Tuning a nanobody against a DUF3168 domain-containing protein

Target, a DUF3168 domain-containing protein from Lactobacillaceae: MTSPMNMLLNSIRDSLKTGDIPVKSRLPDATVPEPFIVIGTHFDDDAPSGKNGYEVLTTDLQIDLFYSIDSRTALEETIYSVKAQIKHATPQITRVTSNTITDDSVGRDVYHVIFIVTAII

Starting nanobody, numbered sequentially along the chain: QVQLVESGGGLVQAGGSLRLSCAASGSIDRIFRSGWYRQAPGKQRELVAAILSGWLGGYADSVKGRFTISRDNAKNTVYLQMNSLKPGDTAVYYCNLIYLNNNEVYKYWGQGTQVTVSS

This is the structural model for those sequences.
């Protein structure tokens, strides 16, 4: 019915809905103003957990936040809030890390925050 | 440092096809985004198609159904198959990469390849 990966993605989307930042399933065109979050990546670790015990599937997901270049302080508050929303979306999430760059791919500078989410499925 | 090599551009008649490739060489631990952007004279650079860590990130509305992005992770190469080309597709096409190396994130633009579609 619903795959473990889709259940994980739904948990994350549901948690992020409690915030004010729209969540997209793909990169929008340049007319869509930041902020927005894109959830468009799923890694399936094909190796179930080891043969010497129970099997655990671990996955790394990428979630991308695009944010106004206007204030680093506002960005850092937003990173903190979004990271917390992701981390607490489900107990299966064990780690969330982030990297921030300035992204100029759409003809203007935006902050681009790349979250890597580790989860047990 | 990573080097990006774009190839496959050129002159083609309307209705024709081209396939662009962008091969990344150098030390890359993880690719966060790879894709194609284009810039026509006097216009801003615009997204054509991108892949975000293995998912399709999107297509520009003007190329949907005609262009297909794909990648070969073993070669660190991203491709753009361009079919049913129109004069409005004339532009310099740039490969763009966001990647991780030694715990640092880098962004890199290729030098660009010219695509010219004649009517």
């Amino acid at each position: 019915m619903t795959s473990p990966m889709n259940m994980l993605l739904n948990s994350i989307r549901d948690s992020l809905k409690t915030g004010d930042i729209p969540v997209k399933s793909r990169l929008p065109d340049a007319t869509v103003p930041e902020p927005f979050i894109v959830i468009g990546t799923h890694f399936d670790d094909d190796a179930p957990s080891g043969k010497n015990g129970y099997e655990v599937l671990t996955t790394d997901l990428q979630i991308d936040l695009f944010y106004s270049i206007d204030s680093r302080t506002a960005l850092e508050e937003t990173i903190y809030s979004v990271k917390a929303q992701i981390k607490h979306a489900t107990p299966q999430i064990t780690r969330v890390t982030s990297n921030t760059i300035t992204d100029d791919s759409v003809g203007r500078d935006v902050y681009h925050v790349i979250f890597i989410v580790t989860a047990i499925i | 440092q990573v080097q990006l090599v774009e190839s496959g551009g050129g002159l083609v008649q309307a209705g024709g096809s081209l396939r662009l490739s962008c091969a990344a060489s150098g030390s890359i631990d993880r690719i966060f985004r790879s894709g194609w952007y284009r810039q026509a004279p006097g216009k801003q650079r615009e997204l054509v198609a991108a892949i975000l860590s293995g998912w399709l990130g999107g297509y520009a509305d003007s190329v949907k159904g005609r262009f297909t992005i794909s990648r070969d992770n073993a070669k660190n190469t991203v491709y753009l198959q361009m079919n049913s080309l129109k004069p409005g597709d004339t532009a310099v096409y740039y490969c763009n990469l966001i990647y991780l190396n030694n715990n640092e994130v880098y962004k890199y633009w290729g030098q660009g390849t010219q695509v010219t579609v004649s009517s």

Every structure here, and every gain, loss or tie in binding, is a computational estimate rather than a measurement.

Problem: Is the candidate with binder changes Phe32Leu + Trp55Gly + Ile98Leu an improvement over the starting design, the initial template?

Solution: No, it is predicted to be on par, so the template stays. In CDR1, Leu32 keeps its contacts with target Gln62 and Ile114 but misses Ile116. In CDR2, Gly55 gives up tryptophan's packing on target Gly40, Thr41 and His42, while CDR3's Leu98 still meets target Ile101. The pose shifts, and new contacts, such as binder Leu52 on target Val38, may offset the losses.

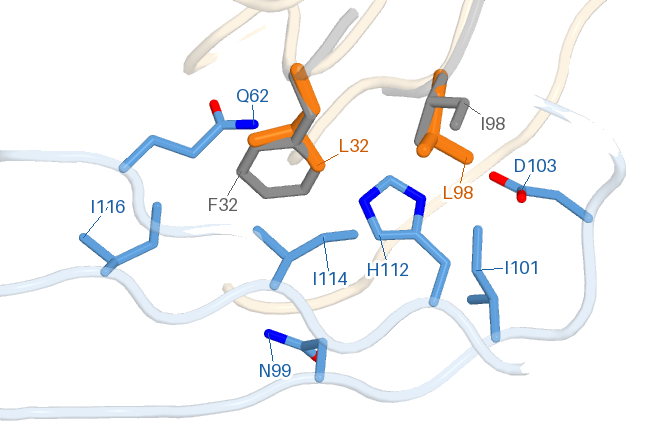
Phe32Leu and Ile98Leu near target Gln62, Ile101 and Ile114, with old side chains gray, new ones orange and target residues blue. Dashes in these pictures mark polar contacts in a single prediction; some don't hold up in repeat predictions, and the text doesn't count them.

Problem: Is Ile28Val + Phe32Leu + Leu56Ala bad news for binding?

Solution: No, good news: predicted binding rises, and this candidate becomes the template. Leu32 keeps the backbone hydrogen bond to target Gln62, Val28 makes no steady contact, and Ala56 grazes target Arg26. In the shifted pose, binder Leu52 adds packing on target Val38 and Phe66, and binder Trp55 on target Arg26. Better seating of CDR2 may explain the gain, though no single change can take the credit.

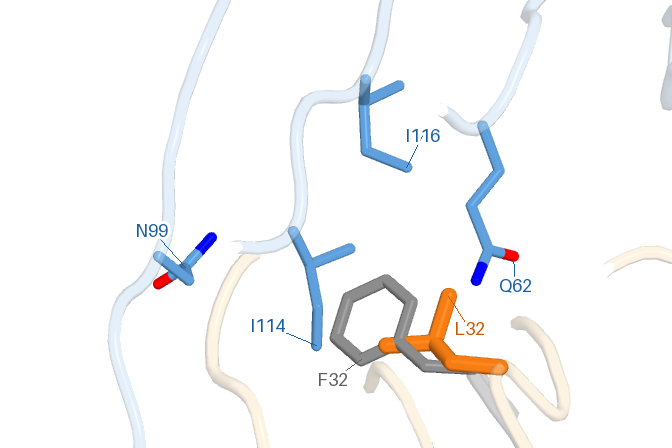
Phe32Leu beside target Gln62, Ile114 and Ile116.

Problem: Hypothetically, would Arg30Asn + Trp55Gly + Ala56Ile make binding worse or better?

Solution: Much worse, by prediction, with no reliable pose. In the template, binder Arg30 rests on target Phe43, and Trp55 covers target Arg26, Gly40 and Thr41. Losing that ring may hurt, but an earlier candidate tolerates Gly55, so the combination or the other changes may matter more.

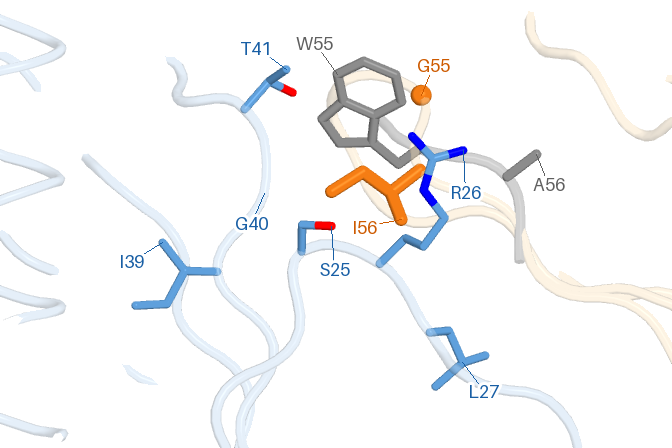
Trp55Gly and Ala56Ile laid onto the template's pose, near target Arg26, Gly40 and Thr41.

Problem: Does Leu32Ser + Gly57Lys + Gly58Tyr improve on the template?

Solution: No, it is a large predicted step backward. Ser32 adds a hydrogen bond to target Gln62 but gives up nonpolar packing on Ile114. Lys57 only brushes target Leu27, and Tyr58 packs on that residue in place of glycine's backbone hydrogen bond. Framework Lys64 also loses its salt bridge to target Asp29. The new contacts seem to be poor substitutes.

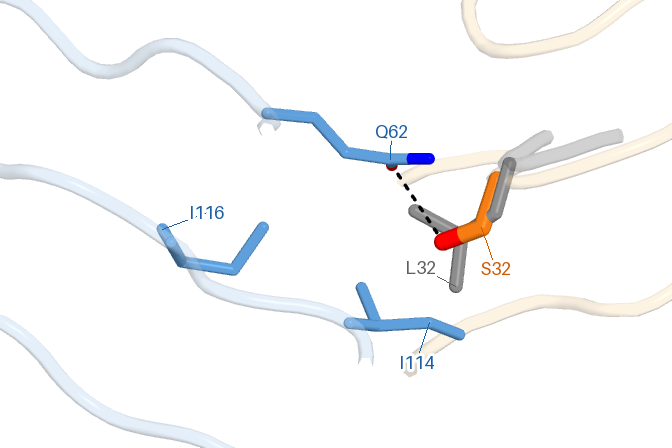
Leu32Ser beside target Gln62, Ile114 and Ile116.

Problem: Does Arg33Ser + Leu52Ile + Gly58Gln spell trouble for binding?

Solution: Yes, predicted binding suffers badly. Ser33 cannot replace arginine's salt bridge to target Asp103. Ile52 keeps target Leu27 and Phe66 and reaches Ser105, but loses Val38 and Asp64. Like tyrosine, Gln58 forfeits the backbone bond to target Leu27, suggesting that glycine's flexibility helps it form.

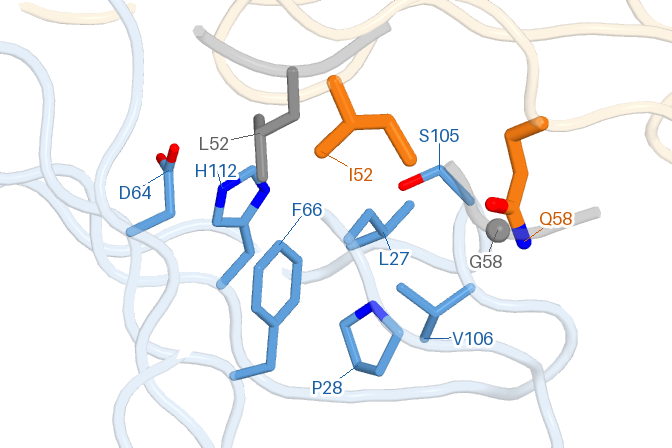
Leu52Ile and Gly58Gln near target Leu27, Asp64 and Phe66.

Problem: Would Leu52Trp + Ile98Thr + Asn103Tyr weaken or strengthen binding?

Solution: It is expected to weaken it greatly, and the model cannot place the binder with confidence. Tryptophan may be too bulky where Leu52 fits among target Leu27, Val38, Asp64 and Phe66. Threonine offers target Ile101 less nonpolar surface, while the replaced Asn103 only skims target Asn99.

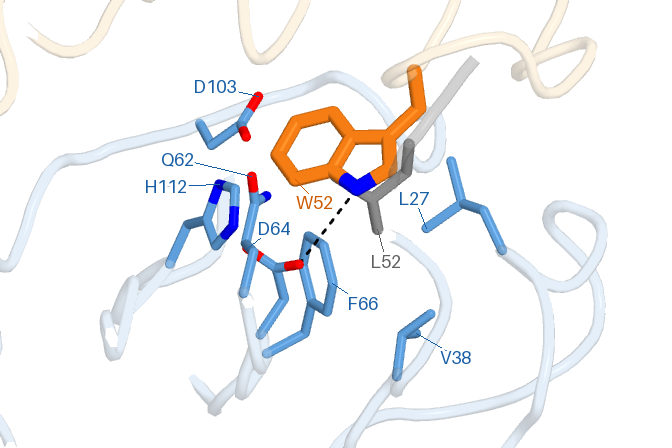
Leu52Trp among target Leu27, Val38, Asp64 and Phe66.

Problem: Is Leu52Gln + Gly57Ser + Ile98His a step up from the template?

Solution: No, it is computed to be far worse, with no dependable pose. Gly57 has little contact to lose, but Leu52 and Ile98 both lie against hydrophobic target side chains. Polar replacements there would probably shed water without finding enough hydrogen bonds in return.

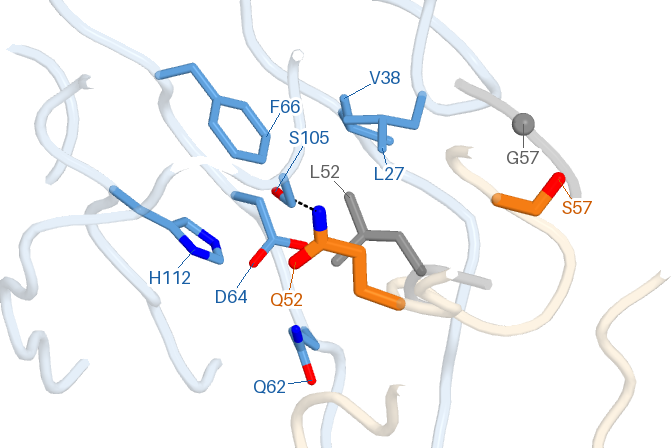
Leu52Gln and Gly57Ser near target Leu27, Val38 and Phe66.

Problem: Is Arg30Tyr + Leu52Gly + Trp55Gly bad news?

Solution: Yes, modelled binding falls sharply and the pose is uncertain. Besides replacing the arginine that touches target Phe43, this candidate removes two major CDR2 side chains, probably leaving little to cover target Leu27, Val38 and Thr41.

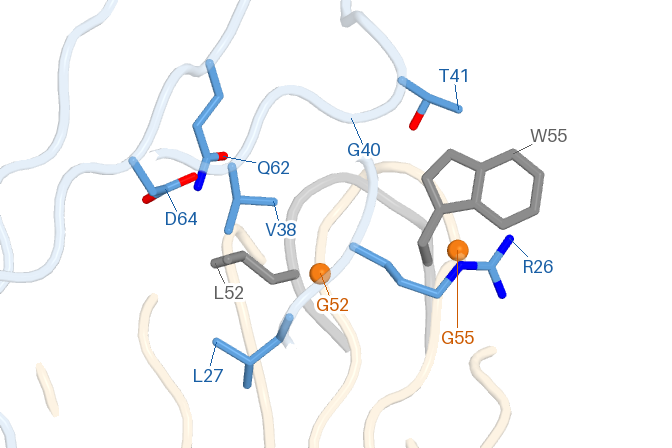
Leu52Gly and Trp55Gly laid onto the template's pose, near target Leu27, Val38 and Thr41.

Problem: Would Ile98Leu + Glu104Ile leave the binder worse or better?

Solution: Better, by prediction, and both changes enter the template. Leu98 packs on target Ile101 just as isoleucine does, and binder position 104 has no steady contact before or after. The contacts do not explain the gain.

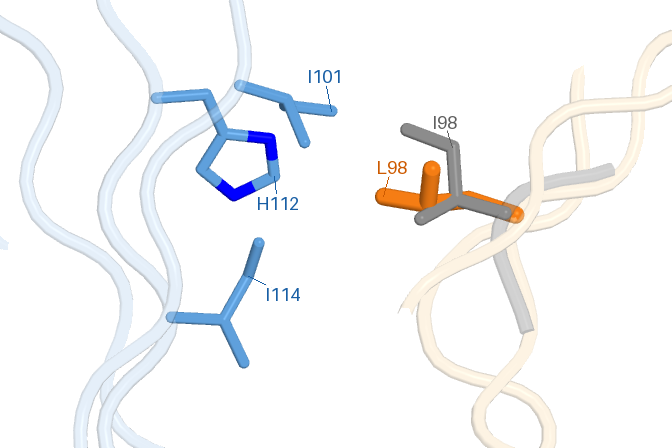
Ile98Leu near target Ile101, His112 and Ile114.

Problem: Is Leu52Gln + Ala56Leu + Gly57Thr an improvement?

Solution: No, it is a big step backward in the model. Gln52 only grazes target Gln62 and Asp64, abandoning leucine's hydrophobic partners. Leu56 packs on target Arg26 and Gly40, but binder Trp55 loses those same contacts, as if displaced. Thr57 merely brushes target Arg26, and binder Ser53 loses its hydrogen bond to target Asp64.

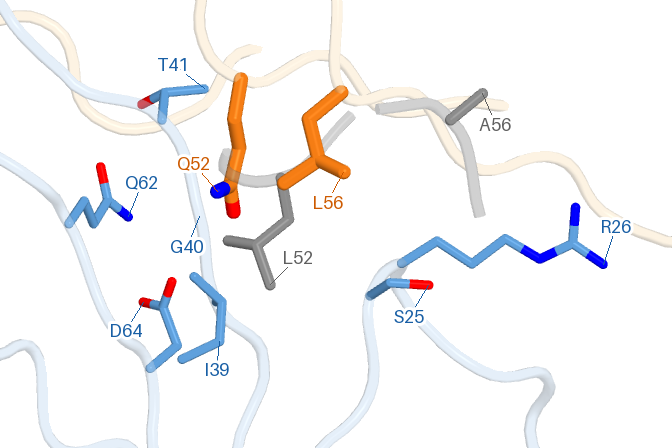
Leu52Gln and Ala56Leu near target Arg26, Gly40, Gln62 and Asp64.

Problem: Does Leu32Phe + Leu100Asn + Lys107Met hurt binding?

Solution: Yes, severely in the prediction, which yields no trustworthy pose. Binder Lys107 hydrogen-bonds to the backbone of target Thr102 and pairs with Asp104, and methionine lacks the charged tip for either job. Phe32 is tolerated in the starting design and Leu100 makes only light contact, so the lysine's loss is a plausible cause.

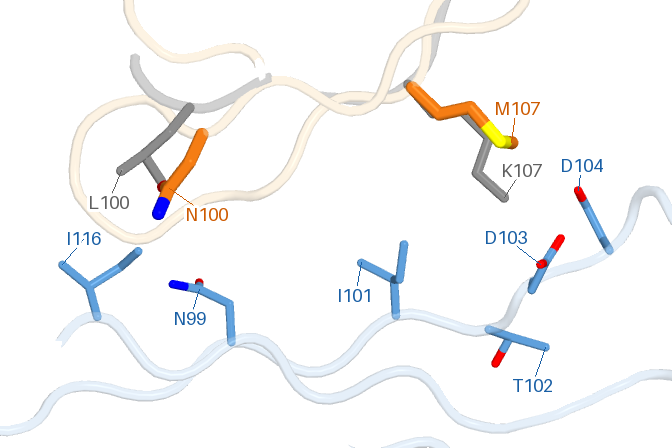
Lys107Met and Leu100Asn laid onto the template's pose, near target Asn99, Thr102 and Asp104.

Problem: Would Ile31Leu + Arg33Met + Lys107His make binding worse or better?

Solution: Far worse, the model predicts, and no clear pose emerges. Ile31 scarcely meets target Gln62, but Arg33 and Lys107 form salt bridges with target Asp103 and Asp104. Neutral methionine and mostly uncharged histidine would leave this acidic patch without its partners.

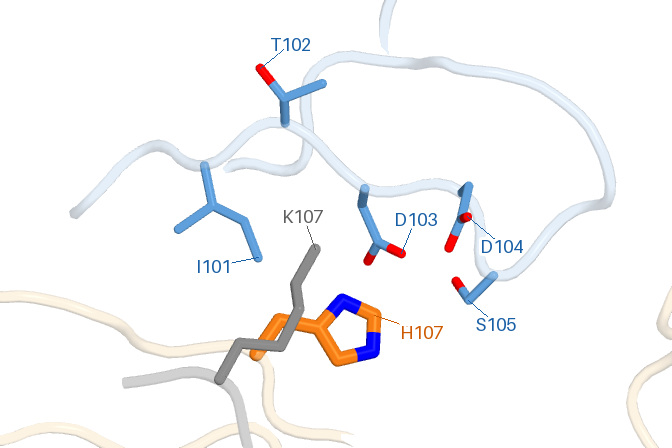
Lys107His beside target Thr102, Asp103 and Asp104.

Problem: Does Ser53Thr + Leu98Ala + Lys107Phe beat the template?

Solution: No, it is predicted to fall far behind, without a settled pose. Phenylalanine cannot pair with target Asp104, and alanine is probably too short to cover target Ile101. Threonine keeps the hydroxyl that Ser53 offers target Asp64, but its extra methyl could crowd the site.

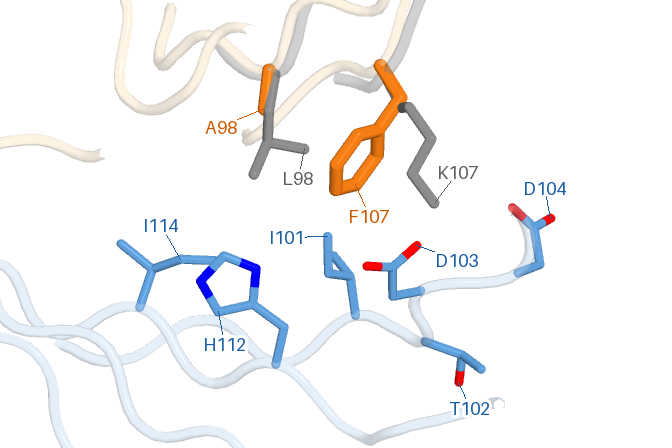
Lys107Phe and Leu98Ala laid onto the template's pose, near target Ile101, Asp103 and Asp104.

Problem: Is Arg30Asn + Leu32Phe + Val105Leu bad news for binding?

Solution: Yes, computed binding drops steeply and the placement is unreliable. Binder Leu32 and Val105 both pack on target Ile114, so enlarging both may overfill that space. Asparagine also shortens a side chain that lightly touches target Asp60 and Ile116.

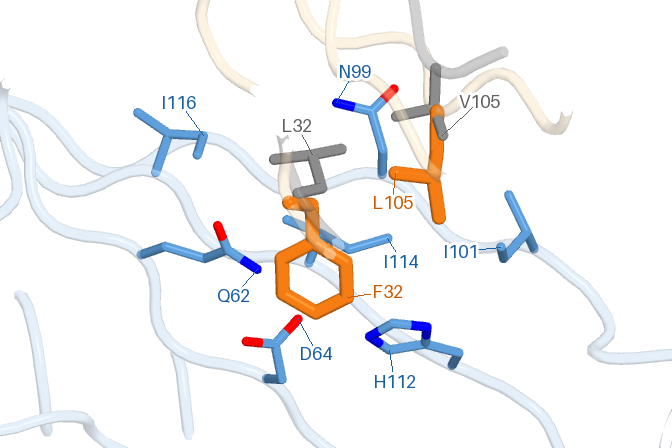
Leu32Phe and Val105Leu laid onto the template's pose, near target Asn99, Ile101 and Ile114.

Problem: Hypothetically, would Leu32Ile + Leu52Asp + Leu98Val help or harm?

Solution: It is expected to harm binding greatly, leaving no credible pose. The changes at 32 and 98 stay hydrophobic. Asp52, however, would put a negative charge against nonpolar target residues and beside target Asp64, making it the likeliest cause.

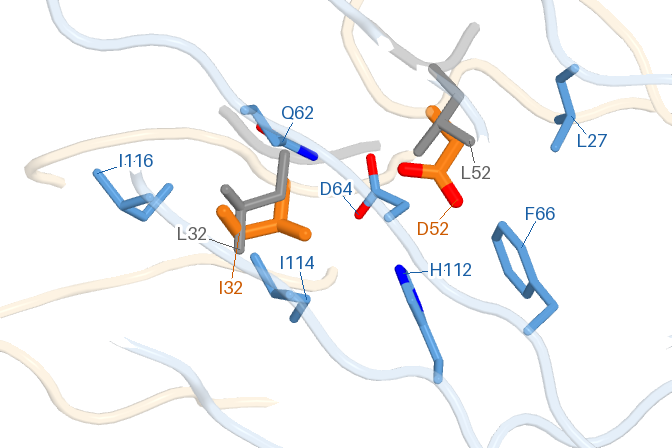
Leu52Asp and Leu32Ile near target Leu27, Asp64, Phe66 and Ile114.

Problem: Is Arg30Phe + Leu52Ser + Val105Leu an improvement over the template?

Solution: No, it is a major predicted setback, and the pose is in doubt. Small, polar serine is unlikely to fill leucine's place against target Val38 and Phe66. Phe30 removes a positive charge near target Asp60, and Leu105 may crowd target Ile101 and Ile114.

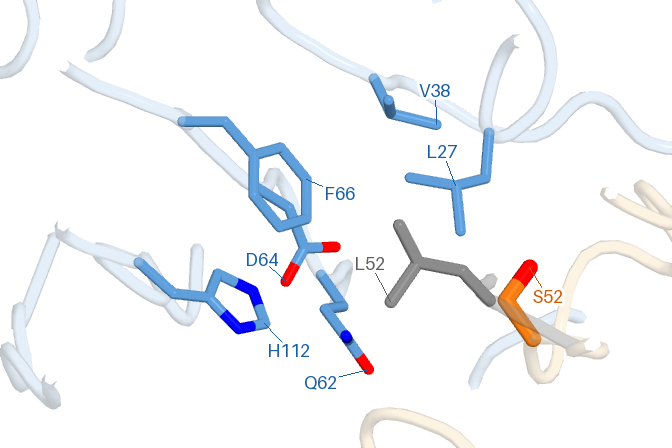
Leu52Ser laid onto the template's pose, among target Leu27, Val38 and Phe66.

Problem: Does Leu32Ile + Ser53Gly + Trp55Tyr spell trouble for binding?

Solution: No, good news: predicted binding rises, and this candidate becomes the template. Ile32 preserves the contacts with target Gln62 and Ile114. Gly53 gives up the hydrogen bond to target Asp64, and Tyr55 keeps a ring on target Arg26 and Thr41 while losing Gly40. Binder Arg30 gains a hydrogen bond to the backbone of target Asp60. A slimmer CDR2 may seat more easily, but the changes are not tested separately.

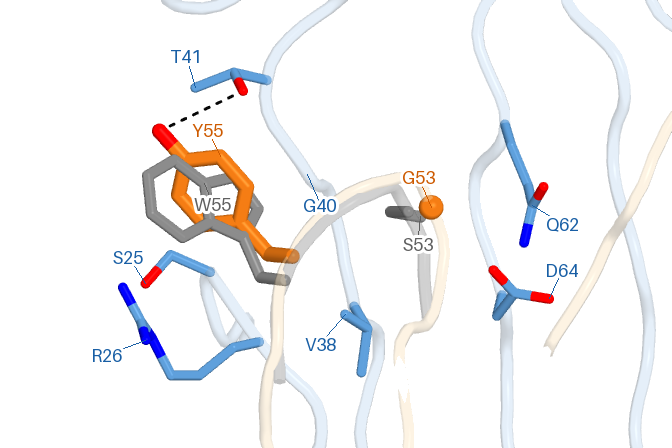
Trp55Tyr and Ser53Gly near target Arg26, Thr41 and Asp64.

Problem: Would Leu52Trp + Tyr55Trp + Leu98Ile make the binder worse or better?

Solution: Much worse in the prediction, with no convincing pose, so the template stays. Trp55 and Ile98 both make target contacts in earlier templates. That points to Trp52, which may not fit between target Leu27, Val38 and Phe66.

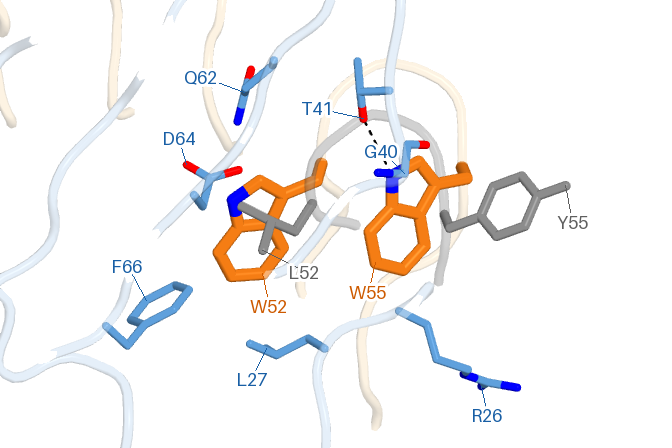
Leu52Trp and Tyr55Trp near target Arg26, Leu27, Thr41 and Phe66.

The best design overall carries Ile28Val + Phe32Ile + Ser53Gly + Trp55Tyr + Leu56Ala + Ile98Leu + Glu104Ile. It has a confidently modelled interface and is predicted to bind far better than the start.

Final nanobody: QVQLVESGGGLVQAGGSLRLSCAASGSVDRIIRSGWYRQAPGKQRELVAAILGGYAGGYADSVKGRFTISRDNAKNTVYLQMNSLKPGDTAVYYCNLLYLNNNIVYKYWGQGTQVTVSS

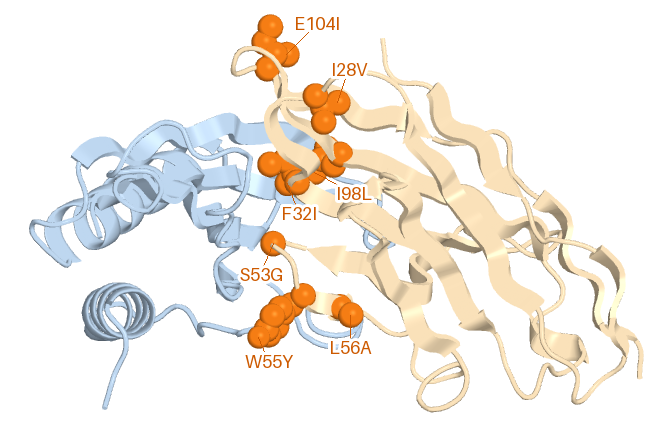
The whole final complex, with the target pale blue, the binder pale orange and side chains that differ from the start shown as orange spheres.

For this target, the predictions favor snug, medium-sized hydrophobic side chains. These are binder Leu52 against target Leu27, Val38 and Phe66, isoleucine or leucine at binder 32 against target Gln62 and Ile114, and binder Leu98 and Val105 against target Ile101. They also favor positive charge from binder Arg33 and Lys107 facing target Asp103 and Asp104, with binder Arg30 reaching the backbone of target Asp60. In CDR2, the favored arrangement is an aromatic ring at 55 on target Arg26 and Thr41, small residues at 53 and 56, and Gly58 for the backbone bond to target Leu27.

The predictions argue against replacing binder Leu52 or Gly58, neutralizing Arg33 or Lys107, and putting small or polar residues at 32 or 98. Because every candidate combines changes, these are recurring trends rather than isolated effects.